User: A methionine ringed by acidic side chains marks this site on acyl carrier protein from the Terrabacteria group. What suits an antibody Fv binding there?

Target: MSSEEILEKVKAIIVEQLGVADTAVTMEASFIDDLGADSLDIVELVMAIEEEFDIEIPDSDAEKVVTVGDVVDYIKENVQ

Starting Fv: VH: EVTLKESGPALVKPTQTLTLTCTFSGFSLSESGRGFGWIRQPPGKALEWLANIWKSGRKTYNPSLKNRLTISKDTSKNQVVLTMTNMDPVDTATYYCARSHRRSYDVWGQGTMVTVSS VL: DIQMTQSPSSLSASVGDRVTITCLASEDIKFYLAWYQQKPGKAPKLLIYAAIRLQSGVPSRFSGSGSGTDYTLTISSLQPEDFATYYCQQSRNSSLTFGGGTKVEIK

Predicted starting complex, target first:
Amino acid sequence: MSSEEILEKVKAIIVEQLGVADTAVTMEASFIDDLGADSLDIVELVMAIEEEFDIEIPDSDAEKVVTVGDVVDYIKENVQ
Amino acid sequence: EVTLKESGPALVKPTQTLTLTCTFSGFSLSESGRGFGWIRQPPGKALEWLANIWKSGRKTYNPSLKNRLTISKDTSKNQVVLTMTNMDPVDTATYYCARSHRRSYDVWGQGTMVTVSS
Amino acid sequence: DIQMTQSPSSLSASVGDRVTITCLASEDIKFYLAWYQQKPGKAPKLLIYAAIRLQSGVPSRFSGSGSGTDYTLTISSLQPEDFATYYCQQSRNSSLTFGGGTKVEIK
């Protein structure tokens, strides 16, 4: 799965859950600082990502997630 | 609207293998990529999770029963199948299939009662 | 495996009462929790997902709260149709463990 395909799926999740514009969701966008997510929003985003890509994200890895790019990179390395 | 219906024998003898089929309908193509699970409930007792087949086709089982359980999905036939070997009277229960979404079971079948007795 | 301890096992309350039901997980489940309602002779019905999110079609008197290992289902004003058994379920890992259930009886 290409990084472009991963980003499109992740963007759809983020737009739906946070109500932000498509154009706001860039690889560099911070969930908290740029997209307005609180801690519960991040948990729900992680949960939606786990279901979309059928992966389990350990707490230690979830804690390191700051930007959309962090998520895309994680998925690319962990999706079979 | 999505519906699920369990089918299989109402009566099974001890040591026999139980095969249950869950037929789902009202699905779009996107719904066929969902996960499904089986849950049982002995009369008057709590729900007990048995197995889940995830969107990817990955299968997970209740650890205490995993040697007895097999789950499979055929999305072209809109079916999920559970097989449970070496049935015993303590396995008498209502068996439910359910669709998973957001790691929760959002649509359930009506359940089918399976009695295990000689 | 993650064990779920649900309390109380049963309770009786009057119409209009605020009812709370708790689930304690054996480890941090990070909001990976669902609540179900089951009426006698019927299949369970999903009420709450992701610990706090109300499922479509569920009355707003139902709410979920908690974090870490401790989670609560609240019925703000108990109605006659809320007579049922309630179950929590963790989904933090792939084992999807249910709690033991709480039977709610209307006085």

Advisor: All structures here, and all verdicts on whether binding rises, falls or holds, are computed rather than measured. HC and LC mark the binder's heavy and light chains, and residues without a prefix are the target's. Numbering is sequential along each chain.

User: HC W54, in CDR-H2, only grazes D54. Would you keep HC W54R or drop it?

Advisor: Keep it; predicted binding improves greatly, making this the baseline. The pose shifts, and the arginine forms a salt bridge with D54 and a hydrogen bond to the I55 backbone. This acidic loop probably accommodates a flexible, polar side chain better than a bulky ring.

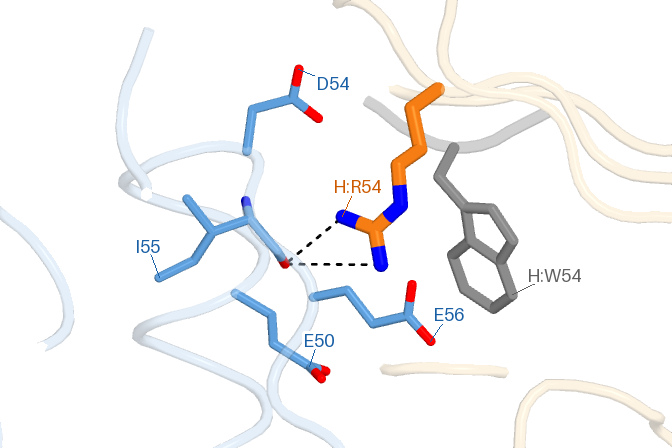
HC W54R near D54, I55 and E56, with the old side chain gray, the new one orange and target residues blue. These views use one predicted model apiece and draw its polar contacts as dashes; the discussion ignores those that don't recur across predictions.

User: HC K55 in CDR-H2 rests against D54, and LC F31 in CDR-L1 against S39, L40 and V43. Is HC K55Y + LC F31T predicted to strengthen or weaken binding?

Advisor: To weaken it sharply, so the baseline stays. No reliable pose emerges. Losing the ring over that largely hydrophobic patch may hurt, but either change could be responsible.

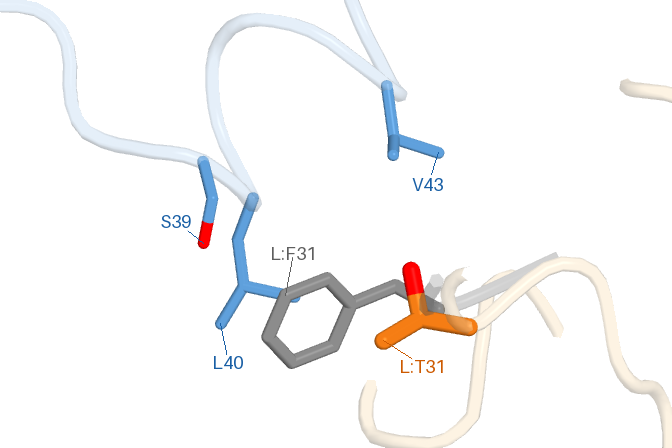
LC F31T with S39, L40 and V43.

User: HC R102 in CDR-H3 contacts M47 and A48 and salt-bridges E51; LC I52 in CDR-L2 touches L40. Does HC R102K + LC I52V bind less or more avidly than the baseline?

Advisor: About equally, by prediction, so it isn't adopted. Lysine retains only M47, while valine still meets L40. The E51 bridge appears dispensable.

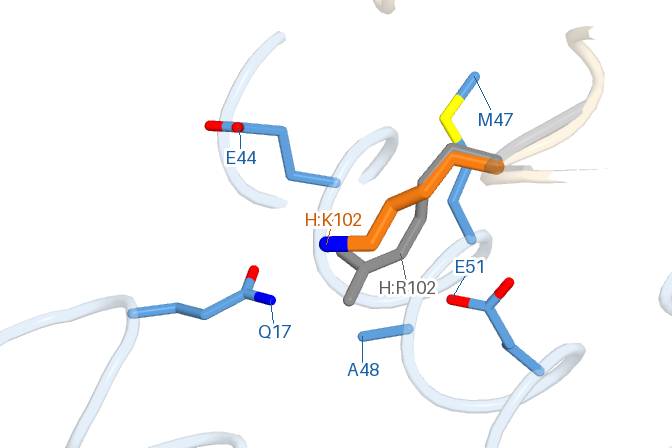
HC R102K near M47, A48 and E51.

User: HC R58 in CDR-H2 pairs with E56, and LC F31 covers S39, L40 and V43. Predict the consequence of HC R58Y + LC F31M for target engagement.

Advisor: Much weaker engagement is expected, and the design is dropped. Tyrosine just brushes E56, methionine scarcely reaches L40 and V43, and HC R102 loses its packing. Looser helix contact or the lost bridge could explain it.

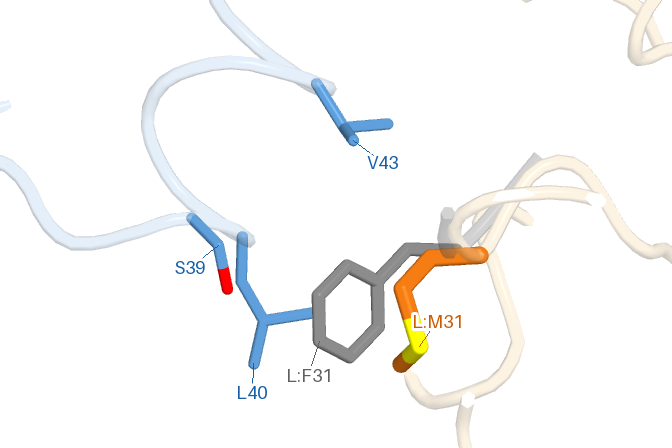
LC F31M beside S39, L40 and V43.

User: LC S94 in CDR-L3 skims E56, while LC F31 sits on its helical patch. True or false: LC F31D + LC S94D would favor binding.

Advisor: False; it is predicted to disfavor binding strongly and is discarded. The pose is too uncertain to read, but two added carboxylates plausibly repel this acidic target, and aspartate is a poor partner for L40 and V43.

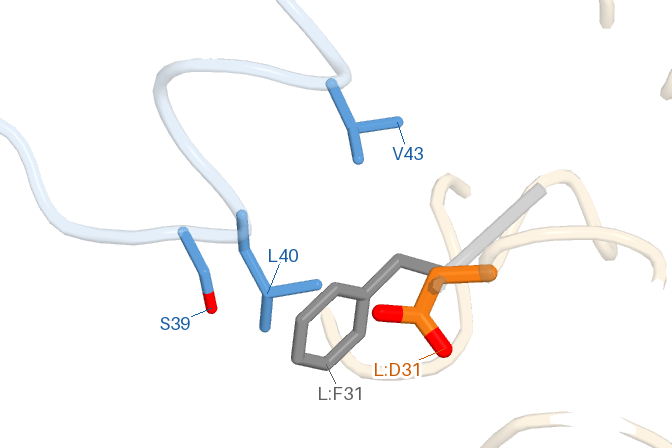
LC F31D with S39, L40 and V43.

User: LC K30 in CDR-L1 forms salt bridges with D59 and E63. Keep LC K30N or drop it?

Advisor: Keep it; modelled binding improves, and it becomes the baseline. Asparagine gives up both bridges and only brushes V43 and D59, so the contacts don't explain the gain.

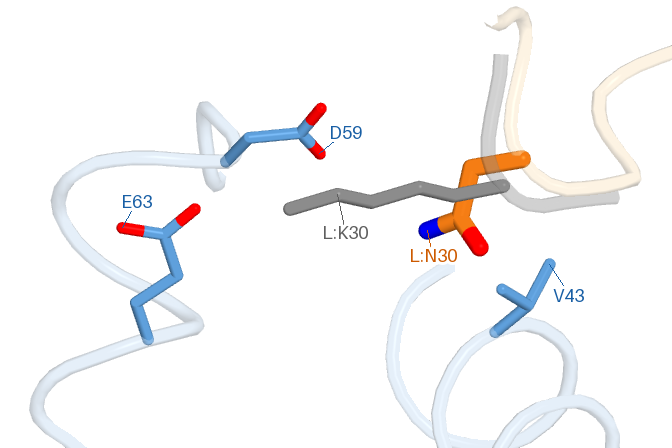
LC K30N near V43, D59 and E63.

User: HC R54 holds D54 and the I55 backbone. Should the reversal, HC R54W, strengthen or weaken binding?

Advisor: It is predicted to weaken it greatly, so arginine stays. Tryptophan lies against E56 and hydrogen-bonds to it, but the D54 bridge goes, as does HC R102's backbone bond to E51. Again, the large ring seems ill suited to this loop.

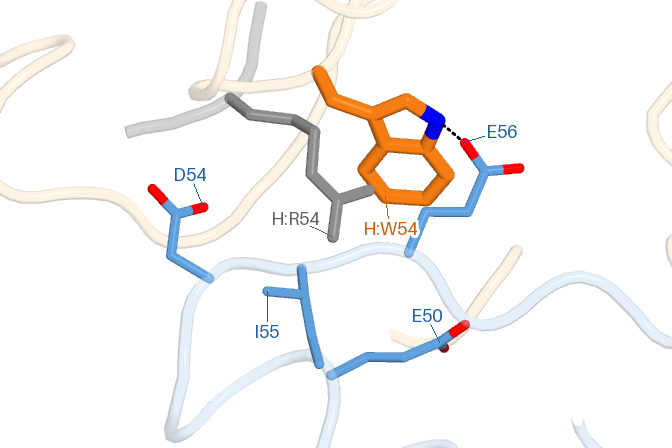
HC R54W beside D54, I55 and E56.

User: HC G35 in CDR-H1 has no stable contact, and HC K55 leans on D54. Does HC G35K + HC K55S bind less or more avidly?

Advisor: More avidly in the prediction, and both changes join the baseline. The new lysine and HC R54 form salt bridges with E56, replacing that of HC R58, while serine hardly touches D54. Better placed charge around E56 may be the reason, though neither change is tested alone.

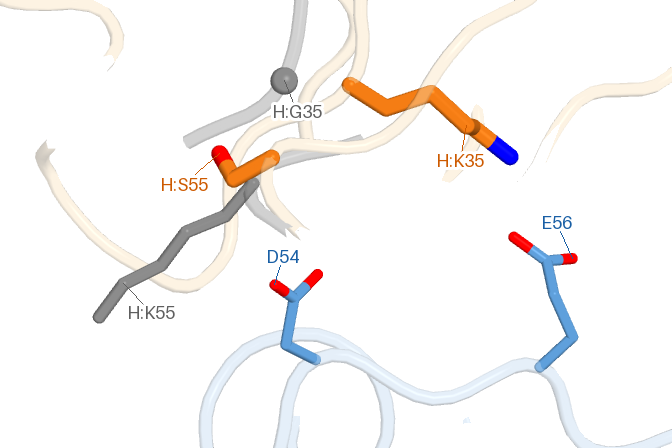
HC G35K + HC K55S with D54 and E56.

User: HC R54 now bridges D54 and E56, and LC R53 in CDR-L2 bridges E44. What does HC R54S + LC R53S do to engagement?

Advisor: Predicted engagement hardly moves, and the baseline stands. HC S54 grazes D54, and LC S53 hydrogen-bonds to E44. HC S55 and HC R58 pick up bonds to D54, perhaps compensating. So HC position 54 can do without arginine here, and its earlier benefit may partly reflect removing tryptophan.

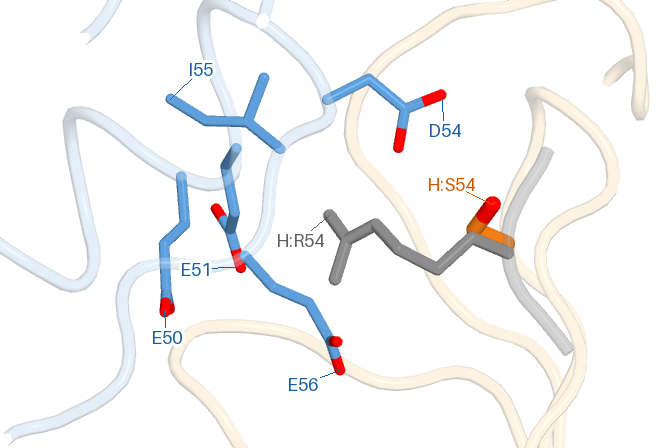
HC R54S near D54, I55 and E56.

User: HC R58 lies against E56, and LC R53 pairs with E44. True or false: HC R58H + LC R53M would favor binding.

Advisor: False; computed binding is about the same, so neither is kept. Histidine maintains the E56 contact, while methionine scarcely meets E44. That salt bridge seems to add little.

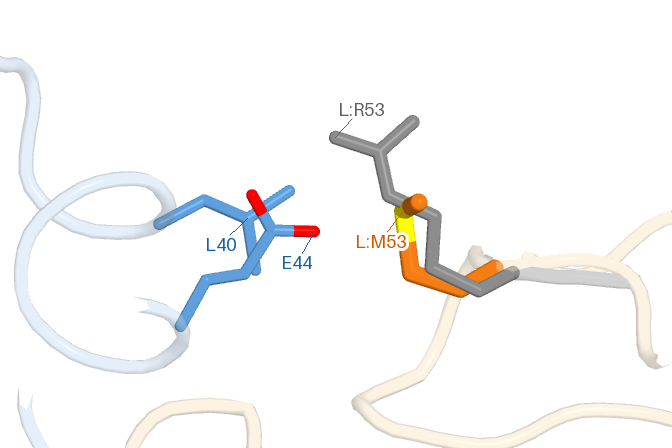
LC R53M with L40 and E44.

User: HC S32 in CDR-H1 lightly brushes D54. Would you keep HC S32K?

Advisor: Either way; predicted binding doesn't shift, and the baseline retains serine. Lysine finds no lasting partner, suggesting that extra positive charge alone is not enough.

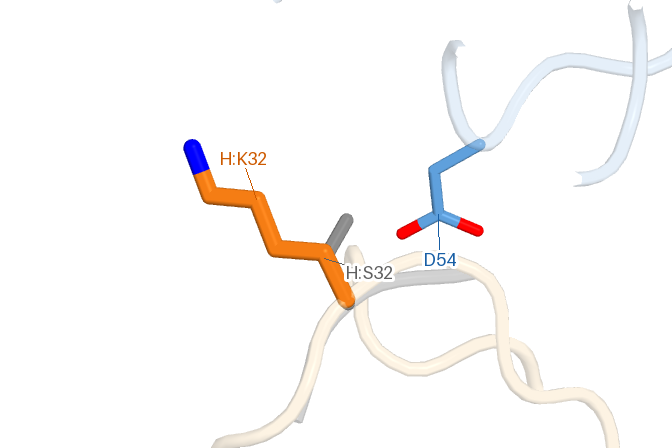
HC S32K with D54.

User: HC S55 grazes D54, and LC F31 covers S39, L40 and V43. Is HC S55D + LC F31Y predicted to strengthen or weaken binding?

Advisor: Neither, so the baseline holds. Aspartate makes a backbone hydrogen bond with D54, and tyrosine covers the same three residues. An aromatic ring probably supplies packing that threonine, methionine and aspartate cannot, although each came with a second change.

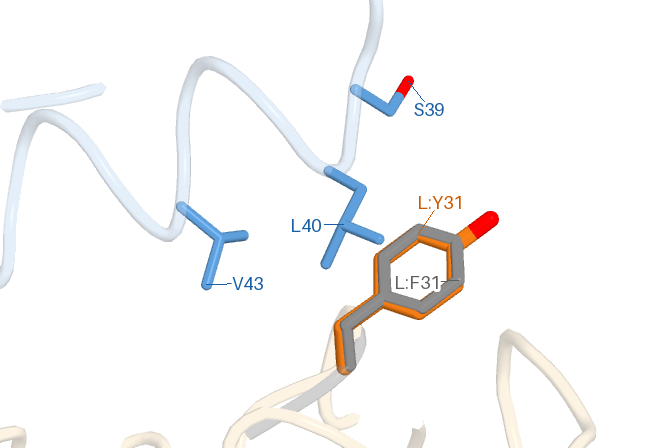
LC F31Y beside S39, L40 and V43.

User: Back at HC S32, on the fringe of D54, does HC S32R bind less or more avidly?

Advisor: Equally avidly, as modelled, and it isn't carried forward. Arginine hydrogen-bonds to the F53 backbone, which may only repay the cost of fixing a long side chain in place.

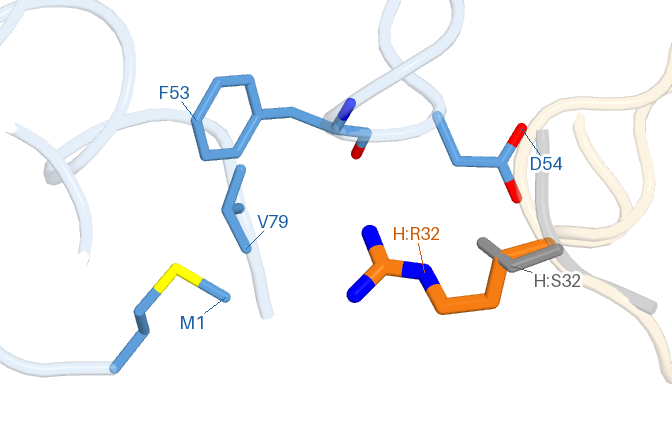
HC S32R near F53 and D54.

User: HC R58 rests on E56, and LC I52 on L40. Predict the consequence of HC R58N + LC I52V.

Advisor: Stronger engagement is expected, and this becomes the baseline. Asparagine barely reaches E56, valine stays on L40, and HC S56 gains a hydrogen bond to the D54 backbone. A shorter residue may let CDR-H2 settle. Valine appeared earlier in a neutral pair, which hints at the asparagine without isolating it.

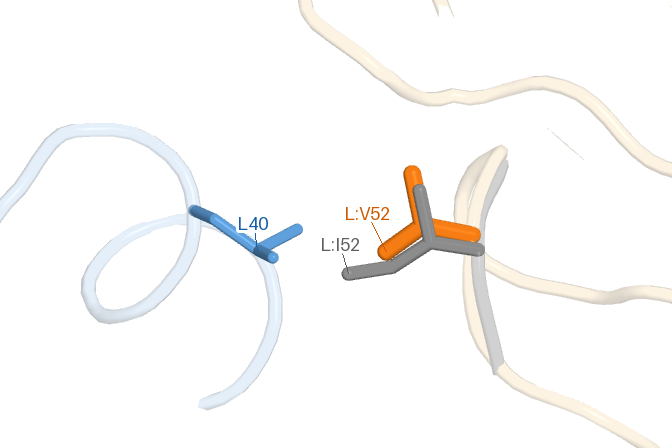
LC I52V beside L40.

User: LC A50 in CDR-L2 makes glancing contact with L40 and M47. True or false: LC A50W would favor binding.

Advisor: False; predicted binding falls steeply, so alanine stays. Tryptophan presses against E44 and M47, but HC R102 loses M47, LC F31 loses V43, and HC R54 stops packing against E56. Its bulk probably pries neighboring contacts apart.

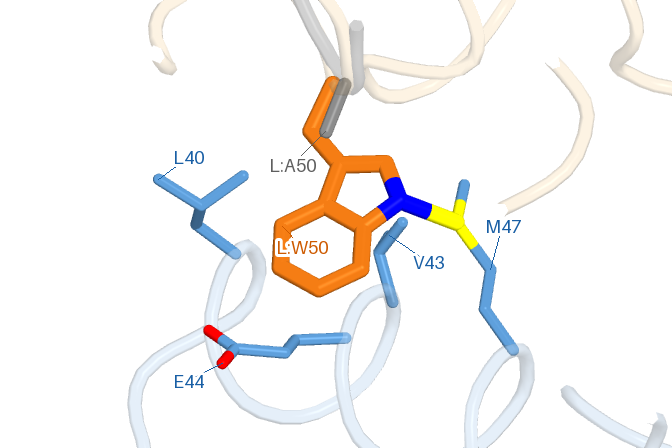
LC A50W with L40, V43, E44 and M47.

User: HC G33 in CDR-H1 skims E50, E51 and D54. Keep HC G33V or drop it?

Advisor: Either way; computed binding stays level, and glycine remains. Valine makes no steady contact, though HC R34 gains contact with D54 and hydrogen bonds to the E51 and E52 backbones. The contacts don't show why this brings no benefit.

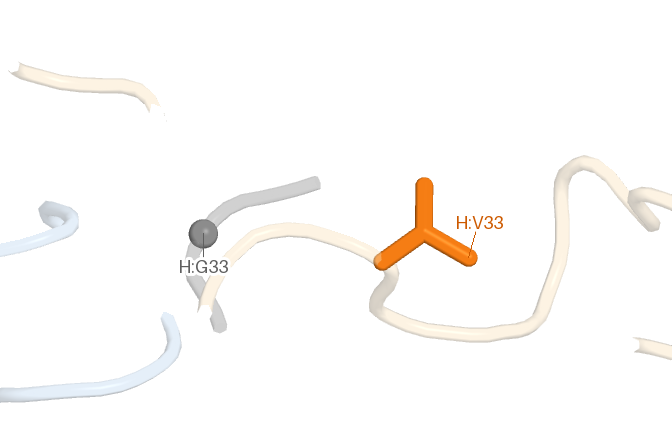
HC G33V, with no target residue close enough to draw.

User: HC R103 in CDR-H3 lies on M47, salt-bridges E50 and hydrogen-bonds to the I57 backbone. Should HC R103Y strengthen or weaken binding?

Advisor: It is predicted to weaken it severely, and is dropped. Tyrosine touches M47 and hydrogen-bonds to E50, but lacks the charge and the I57 bond. HC K35 and HC R54 also lose their bridges to E56. Arginine likely anchors the helix and adjoining loop together.

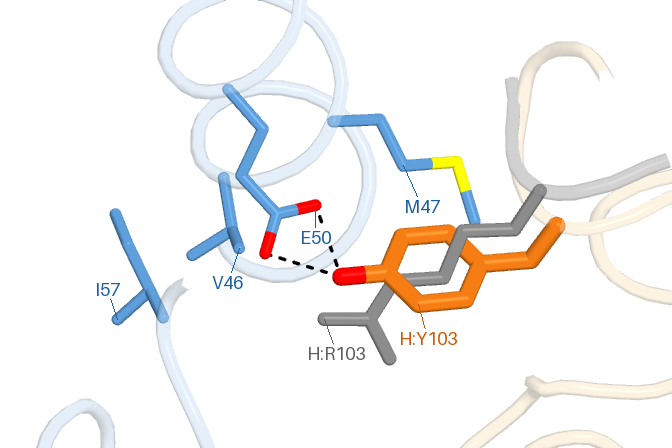
HC R103Y with V46, M47, E50 and I57.

User: Which design comes out best overall?

Advisor: The one carrying HC G35K + HC W54R + HC K55S + HC R58N + LC K30N + LC I52V. It is predicted to bind far better than the start, with a confidently modelled interface.

Its sequence: VH: EVTLKESGPALVKPTQTLTLTCTFSGFSLSESGRKFGWIRQPPGKALEWLANIRSSGNKTYNPSLKNRLTISKDTSKNQVVLTMTNMDPVDTATYYCARSHRRSYDVWGQGTMVTVSS VL: DIQMTQSPSSLSASVGDRVTITCLASEDINFYLAWYQQKPGKAPKLLIYAAVRLQSGVPSRFSGSGSGTDYTLTISSLQPEDFATYYCQQSRNSSLTFGGGTKVEIK

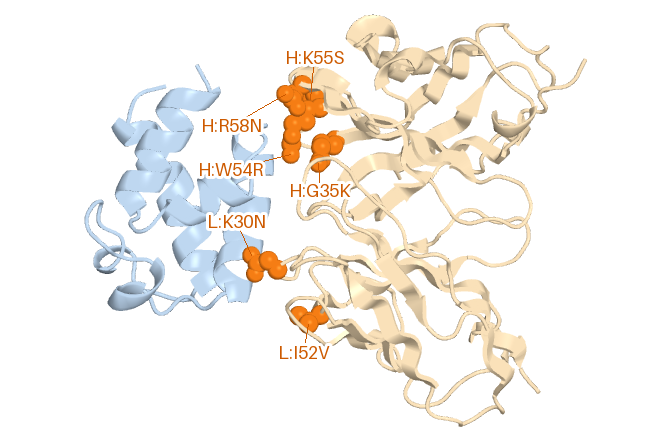
The whole final complex, with the target pale blue, the binder pale orange and side chains that differ from the start as orange spheres.

User: What does this target want from a binder?

Advisor: The predictions favor hydrophobic cover on the helix and well placed positive charge around it. That means an aromatic ring at LC 31 over L40 and V43, LC Y32 on V43 and M47, and valine or isoleucine at LC 52. HC R103 spans M47, E50 and I57, with arginine or lysine at HC 102 also on M47. HC K35 and HC R54 engage the acidic loop, alongside small polar residues at HC 55, 56 and 58.

They disfavor tryptophan at HC 54 or LC 50, tyrosine at HC 103 and, judging only from paired changes, a nonaromatic residue at LC 31. Not every salt bridge earns its place: the one from LC R53 seems optional, and neutral asparagine is predicted to outperform lysine at LC 30.